# Fitting a nanobody to a tetratricopeptide repeat protein

How does a binder cover an oily surface that has charged and polar groups set into it? This site on a tetratricopeptide repeat protein from Nonomuraea wenchangensis mixes helical leucines and alanines with aspartate, threonine and arginine. Burying hydrocarbon is generally favorable, but a buried polar group needs a partner to replace the water it loses.

Target sequence: MRAYREALRRCPDDRAALSLLGLQLIETGRAAEAVSLLVKVAGGRSRDADLLLVLGTAQLATEPERGRRTLARFLAVAPAGHPAVPRIRDLLLHPVPRYRLNVGT

Starting nanobody: QVQLQESGGGLVQAGGSLRLSCAGSGRISDSYIMAWFRQAPGKEREFVSSIFVGSGSTVYRDSVKGRFTIARDNAANAVYLQMNSLKPEDTAVYYCAAIYFLSRDNYWGQGTQVTVSS

In silico complex, binder last:
């Protein structure tokens, strides 16, 4: 937990470090904390694909319809060949129960 | 499916440099993150550096920032860790990892020993 916070101490605006920390929070079952961390930086106008990806994934666990909207924004800005695009497209094509995600289990 | 092999480790004097390589048998360009970890004897494995495959963005452990550089070479299907200004506390086995998005399957190499003598 604290290991990734040391990476962020000197550069709180480091978007790559925030995305990595958010992903680790999701993988350890702390999706709500990942949302709190990332929404401050990836607000409604963000075009950073990795921030949107991690934020949207965390939101799927907490607020599914908002998460789907965030992931649609990810697909709109993701560079060609981004490795997560196929999985996110597939995820958005299928209904996702509000309380169940196949994310970081 | 992905097999990773590290190389480039060895013995070096403090202040010296080494370049580690991590080659993949499968397409590492499909991974979300390529990363380096290290483990010293009697210690837990710790994060060193990562690169987001899609964006090219990098993250470094604080203690190596400014000394280590991670880079990816898609044509060679490889990732590298350039280590400069090496210190004895950098002595460890270094592991390469491929991390896939929303997957439990993380792939690790067997490790390469780096020893920094004072």
């Amino acid at each position: 937990m604290r290991a990734y916070r040391e990476a962020l101490r000197r550069c709180p605006d480091d978007r790559a470090a925030l995305s990595l920390l958010g992903l680790q929070l999701i993988e350890t079952g702390r999706a709500a904390e990942a949302v709190s961390l990332l929404v401050k930086v990836a607000g409604g106008r963000s075009r950073d694909a990795d921030l949107l990806l991690v934020l949207g994934t965390a939101q799927l666990a907490t607020e599914p319809e908002r998460g789907r909207r965030t992931l649609a924004r990810f697909l709109a800005v993701a560079p060609a060949g981004h490795p997560a695009v196929p999985r996110i497209r597939d995820l958005l094509l299928h209904p996702v129960p509000r309380y169940r995600l196949n994310v970081g289990t | 499916q992905v097999q990773l092999q590290e190389s480039g480790g060895g013995l070096v004097q403090a202040g010296g440099s080494l370049r580690l390589s991590c080659a993949g048998s499968g397409r590492i360009s499909d991974s979300y993150i390529m990363a380096w970890f290290r483990q010293a004897p009697g210690k837990e494995r710790e994060f060193v550096s990562s690169i987001f495959v899609g964006s090219g963005s990098t993250v470094y452990r604080d203690s190596v920032k400014g000394r280590f550089t991670i880079a990816r070479d898609n044509a060679a299907n490889a990732v590298y860790l350039q280590m400069n200004s090496l210190k004895p506390e950098d002595t460890a086995v270094y592991y390469c990892a491929a991390i896939y998005f929303l997957s439990r399957d993380n792939y690790w190499g067997q490790g390469t020993q780096v020893t920094v003598s004072s």

Numbering is sequential along each chain and follows no antibody scheme. Structures and outcomes alike are computed rather than measured, with each effect drawn from a comparison of modelled interfaces.

Initially, the binder's Tyr32 (CDR1) and Phe101 (CDR3) share target Leu23 and Leu53, while its Phe52 and Val59 (CDR2) cover target Ala16 and Leu20. Each trial mutates the running best and is compared with it.

## Trial 1: S55T

What does an extra methyl group do at this CDR2 position?

Prediction: Modelled binding is improved, and S55T is kept. Binder Thr55 preserves serine's hydrogen bond to target Asp50 and also nestles against Asp50 and Pro79. The methyl probably fills space without displacing the hydroxyl.

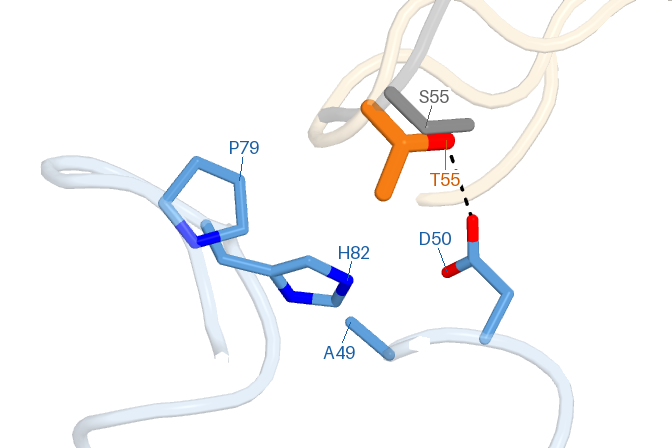
S55T, with the old side chain gray, the new one orange, and target Ala49, Asp50, Pro79 and His82 blue. Here and below, any dashes link polar atoms that lie close in one sampled model; only those that persist from model to model count as bonds in the text.

## Trial 2: F52N+F101I

How do an amide and a branched chain compare with two rings?

Prediction: The variant underperforms badly in silico and is dropped. Binder Phe52 had covered target Ala16, Ser19, Leu20 and Asp50, and binder Phe101 had met target Leu53, Thr57 and Ala84. No reliable pose emerges, plausibly because too much nonpolar surface is lost.

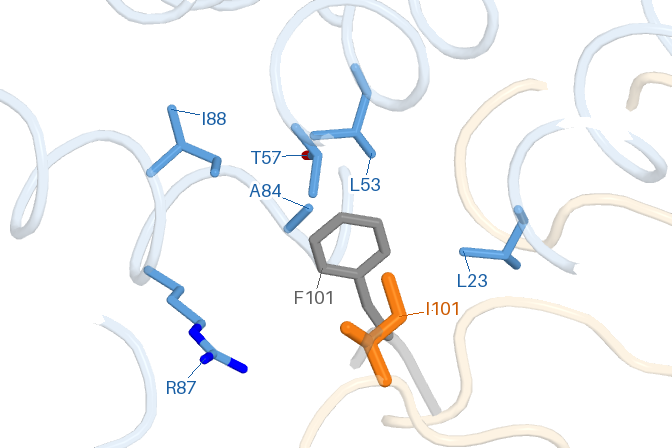
F101I laid onto the earlier pose, near target Leu53, Thr57 and Ala84.

## Trial 3: Y32F+S50A

What follows when CDR1 and CDR2 each shed a hydroxyl?

Prediction: Computed affinity is higher, and both mutations carry forward. Binder Phe32 gives up tyrosine's hydrogen bond to target Asp50 but stays against Leu23, Leu53 and His82. Binder residue 50 still only grazes target Leu20, while the binder's framework Phe47 gains target Leu8. Either mutation could be responsible.

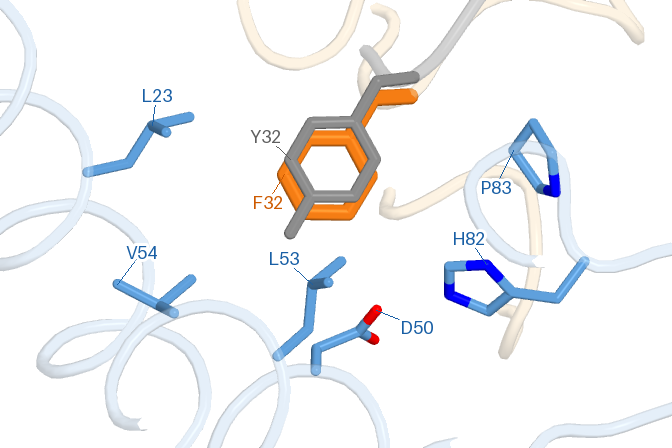
Y32F among target Leu23, Asp50, Leu53 and His82.

## Trial 4: D30I+F32Y

What if CDR1 regains its tyrosine and trades an acid for isoleucine?

Prediction: Modelled binding is essentially unchanged, so the running best stands. Binder Tyr32 again bonds to target Asp50, the contact with target Leu8 disappears, and binder residue 30 remains peripheral. This cautions against crediting the previous gain to Y32F alone.

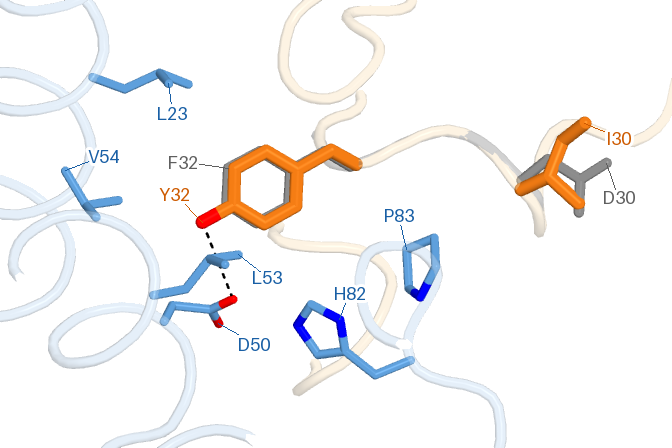
D30I+F32Y with target Leu23, Asp50, His82 and Pro83.

## Trial 5: S57R+L102R

How does the site respond to arginines in CDR2 and CDR3?

Prediction: By the model, binding is far less likely, and neither is kept. Binder Arg57 forms a salt bridge with target Asp48. However, binder Arg102 replaces a leucine lying against target Thr57 and Arg87, putting like charges together. Repulsion may outweigh the new attraction.

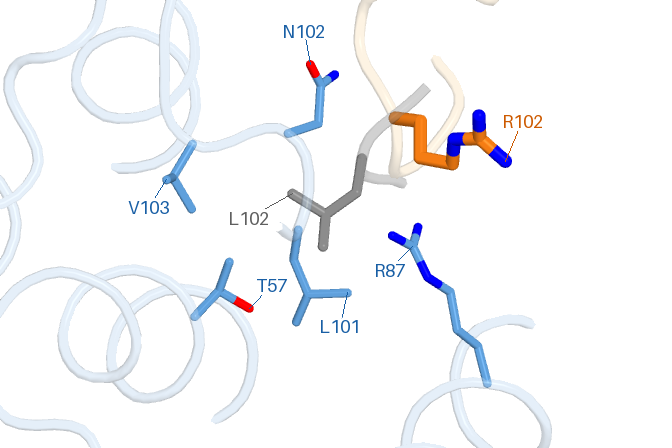
L102R near target Thr57, Arg87 and Val103.

## Trial 6: Y100I+F101Y

What happens when CDR3 takes an isoleucine and its tyrosine moves one place along?

Prediction: This design outperforms in silico and becomes the running best. Binder Tyr101 retains target Leu53 and Ala84, adds Arg87 and Ile88, and hydrogen-bonds to Thr57. Pairing that hydroxyl is a plausible cause, although binder residue 100, which has no lasting contact in either form, could act indirectly.

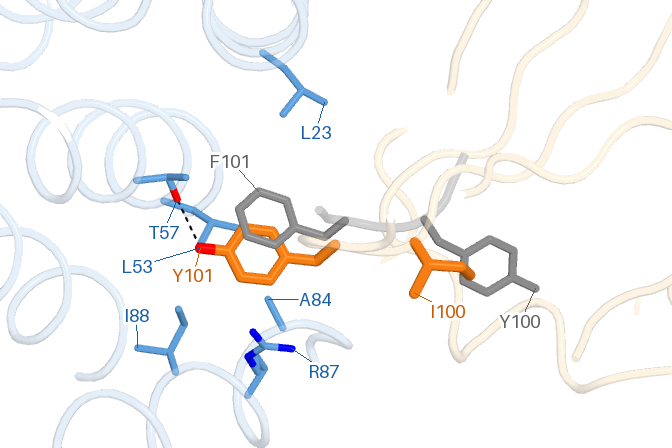
Y100I+F101Y with target Leu53, Thr57, Arg87 and Ile88.

## Trial 7: S57Y+L102F

What do additional rings in CDR2 and CDR3 bring?

Prediction: Expected affinity is much lower, and both are discarded. Binder Tyr57 finds no stable partner, while binder Phe102 keeps target Arg87 but loses Tyr99. The binder's Phe52 and Val59 also lose target Leu20, suggesting that the bulk disturbs the wider fit.

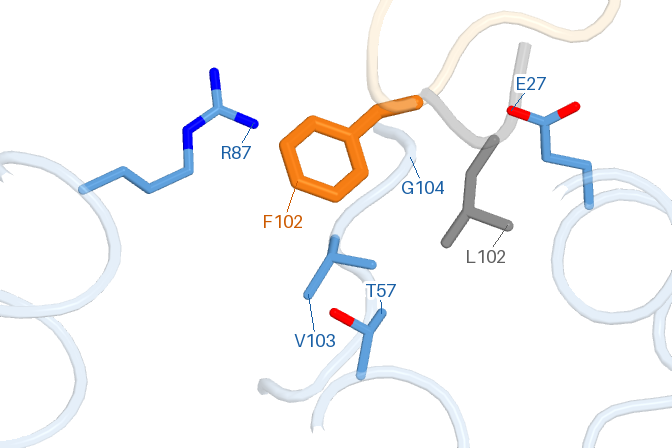
L102F near target Thr57 and Arg87, with the old binder laid onto the new pose.

## Trial 8: D30K+L102I

How does a CDR1 charge reversal fare alongside a leucine isomer in CDR3?

Prediction: Computed binding is reduced, so neither stays. Binder residue 30 still only brushes target Pro83. Binder Ile102 touches target Thr57 instead of Arg87 and Tyr99, perhaps because branching nearer the backbone redirects it.

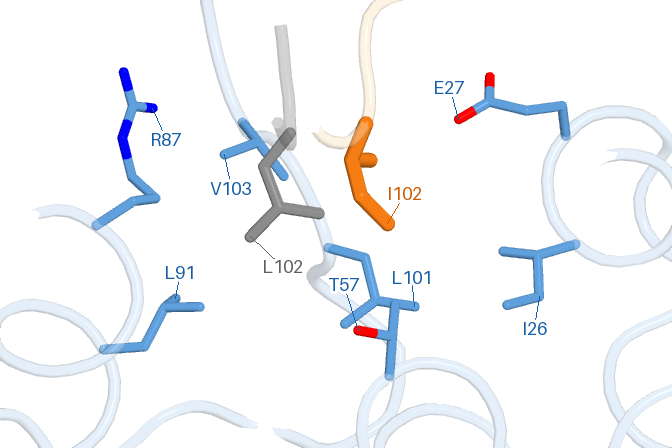
L102I near target Glu27, Thr57 and Arg87.

## Trial 9: G54A+S103G

What if CDR2 gives up a glycine and CDR3 acquires one?

Prediction: The model finds binding more likely, and both join the running best. Binder Ala54 rests against target His82, which glycine merely skimmed. Binder residue 103 makes no persistent contact before or after, so any contribution may come through loop shape.

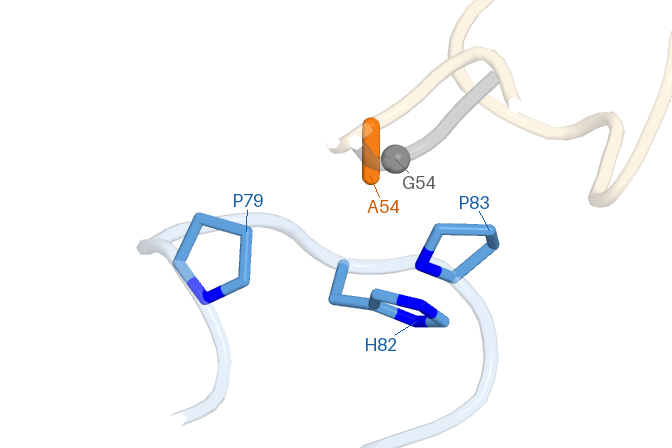
G54A beside target Pro79, His82 and Pro83.

## Trial 10: T55S+Y101F

What comes of restoring these two starting residues?

Prediction: Modelled affinity is lower, and the reversions are dropped. Binder Ser55 still bonds to target Asp50 but loses Pro79. Binder Phe101 loses target Ile88 and the hydrogen bond to Thr57, and a backbone hydrogen bond with target Arg87 apparently fails to compensate.

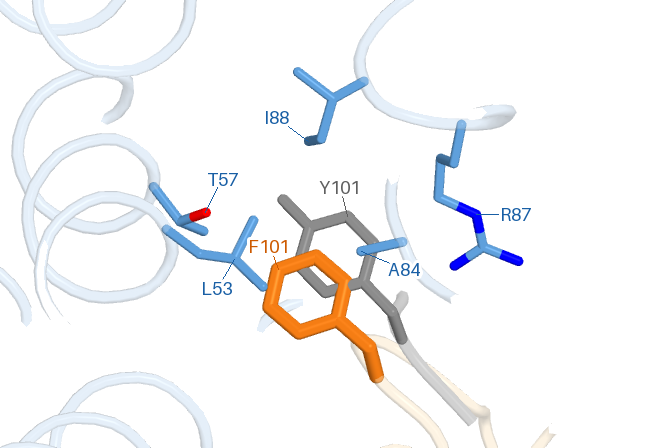
Y101F among target Leu53, Thr57, Arg87 and Ile88.

## Trial 11: S29T+L102N

How do a threonine in CDR1 and an amide in CDR3 perform?

Prediction: The pair underperforms in silico and is set aside. Binder residue 29 stays at the fringe, near target Gly81 and Pro83. Binder Leu102 had leaned on target Arg87 and Val103, whereas polar asparagine scarcely reaches Arg87, probably sacrificing nonpolar contact.

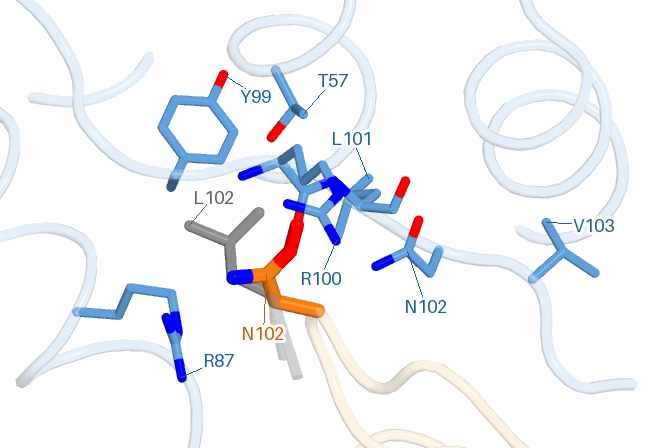
L102N near target Arg87, Tyr99 and Val103.

## Trial 12: F32W+L102V

What results from a larger CDR1 ring and a shorter CDR3 side chain?

Prediction: Binding is less likely by the model, leaving the running best in place. Binder Trp32 hydrogen-bonds to target Asp50 but loses His82. Binder Val102 exchanges target Arg87 and Val103 for Leu23 and Thr57. Either trade could be costly.

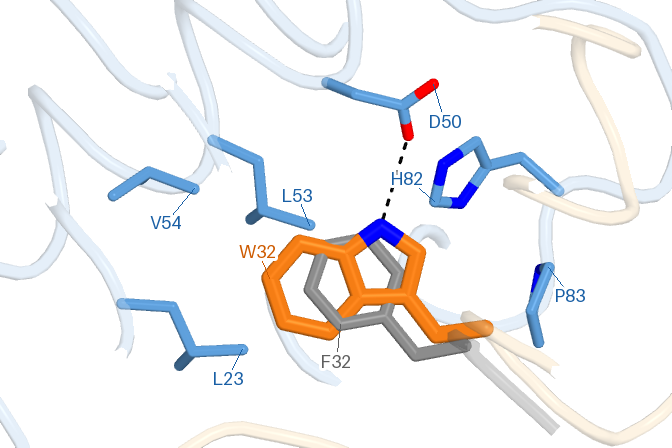
F32W among target Leu23, Asp50, Val54 and His82.

## Trial 13: Y101G+L102F

What if the aromatic ring in CDR3 moves to the next position?

Prediction: Expected binding is reduced, and the move is not kept. Binder Phe102 takes over target Leu53 and Thr57, but binder Gly101 only grazes target Glu27. The substitution looks incomplete, since neither covers target Ala84 or Ile88.

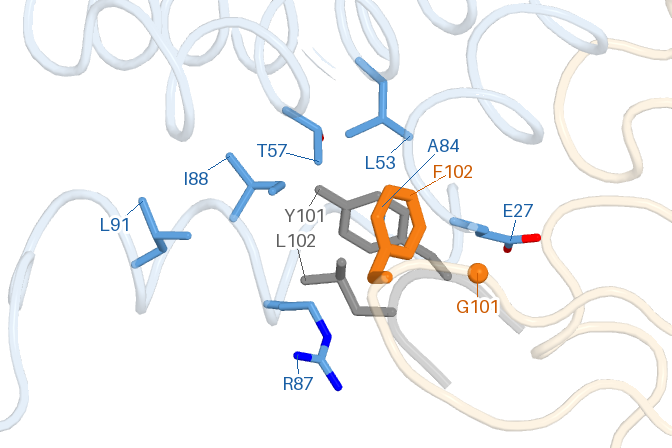
Y101G+L102F with target Leu53, Thr57, Ala84 and Ile88.

## Trial 14: F52I

How does isoleucine compare with phenylalanine in CDR2?

Prediction: Computed affinity is far lower, so binder Phe52 stays. Without its ring across target Ala16, Ser19, Leu20 and Asp50, the nanobody cannot be placed with confidence. This lone mutation suggests that the patch needs a broad, flat shape as well as hydrophobicity.

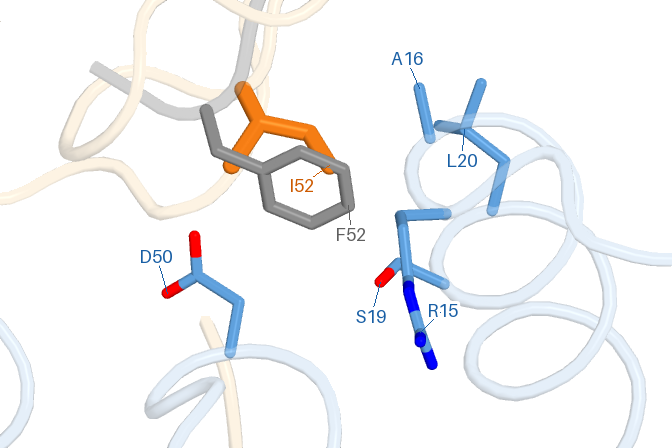
F52I with target Ala16, Ser19, Leu20 and Asp50.

## Trial 15: F52Y+Y101M

What happens with a hydroxyl on the CDR2 ring and methionine in CDR3?

Prediction: Modelled binding is sharply reduced, and both are rejected. Binder Tyr52 hydrogen-bonds to the backbone of target Ala16 but loses Ser19 and Leu20. Binder Met101 hardly engages target Thr57 or Arg87, and the pose shifts. Both positions may contribute.

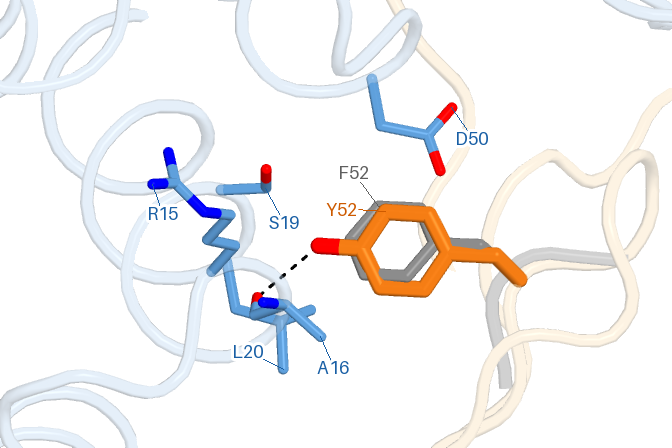
F52Y beside target Ala16, Ser19 and Leu20.

## Trial 16: F52R+L102F

How does a charge in CDR2 combine with another ring in CDR3?

Prediction: The variant underperforms severely in silico and is discarded. No dependable pose is available to explain why. Arginine seems ill suited to the largely nonpolar patch under binder Phe52, but L102F has also accompanied earlier losses.

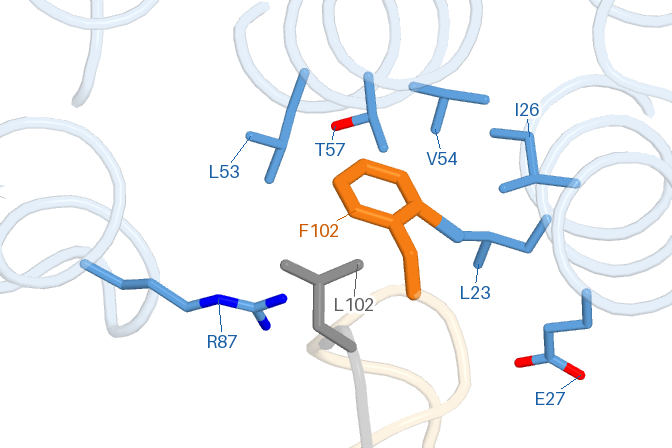
L102F with target Leu23, Leu53, Thr57 and Arg87.

## Trial 17: S31F+F52M

What if CDR1 gains a ring while CDR2 swaps one for methionine?

Prediction: The model makes binding much less likely, and neither carries forward. Binder Ser31 had only skirted target Pro83, and the new pose is too uncertain to read. Losing binder Phe52 is the likelier cause, though it is not isolated here.

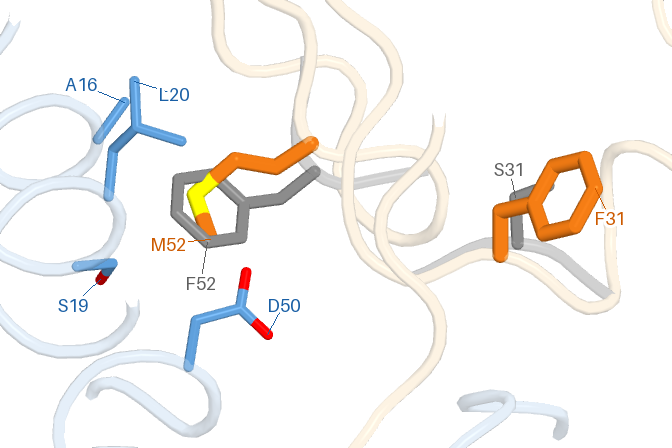
S31F+F52M with target Ala16, Ser19, Leu20 and Asp50.

## Trial 18: T58I+L102M

What do isoleucine in CDR2 and methionine in CDR3 change?

Prediction: Expected affinity is about the same, so the running best holds. Binder residue 58 remains marginal beside target Ala16. Binder Met102 loses target Val103 but keeps Arg87, perhaps because its flexible chain can follow arginine's hydrocarbon stem.

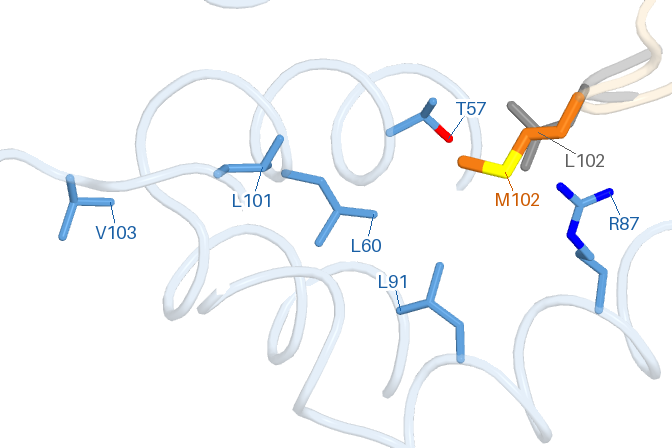
L102M near target Thr57, Arg87 and Val103.

## Trial 19: V59M

What does a longer nonpolar side chain do at this CDR2 position?

Prediction: Computed binding is greatly reduced, and valine stays. Binder Met59 retains target Ala16, Ala17 and Leu20 and adds Tyr4, but the nanobody moves. The extra length may force a poorer overall fit.

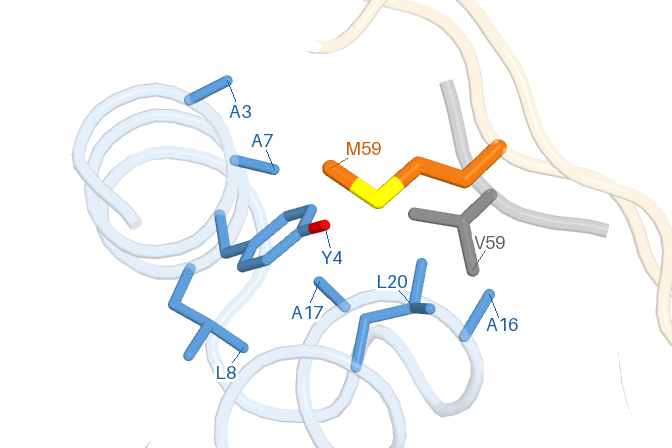
V59M among target Tyr4, Ala16, Ala17 and Leu20.

## Y32F+S50A+G54A+S55T+Y100I+F101Y+S103G

The overall best is the design from trial 9. Its predicted binding is greatly improved over the start, and its interface is confidently modelled.

Final nanobody: QVQLQESGGGLVQAGGSLRLSCAGSGRISDSFIMAWFRQAPGKEREFVSAIFVATGSTVYRDSVKGRFTIARDNAANAVYLQMNSLKPEDTAVYYCAAIIYLGRDNYWGQGTQVTVSS

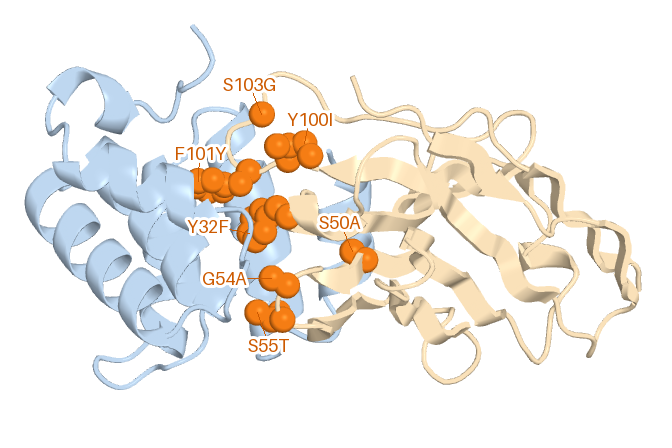
The final complex, with the target pale blue, the binder pale orange and the changed side chains as orange spheres.

## What this target wants

In the binder's CDR2, the predictions favor a flat Phe52 and a compact Val59 over target Ala16 and Leu20, with binder Thr55 hydrogen-bonding to target Asp50 and touching Pro79. Single mutations support these preferences.

Evidence elsewhere comes from paired mutations. It favors phenylalanine or tyrosine at binder position 32, against target Leu23, Leu53 and His82, with binder Ala54 also meeting that histidine. In CDR3, binder Tyr101 supplies a ring for target Leu53 and a hydroxyl for target Thr57, while leucine or methionine at binder position 102 lies along target Arg87. The binder's framework, never mutated, adds Phe37 and Phe47 on target Tyr4 and a salt bridge from its Asp62 to target Arg10.

The predictions disfavor replacing binder Phe52, lengthening Val59 or removing the ring at 101. More tentatively, they disfavor positive, polar, aromatic or beta-branched residues at binder position 102. A new hydrogen bond or salt bridge appears most useful here when the surrounding nonpolar fit survives.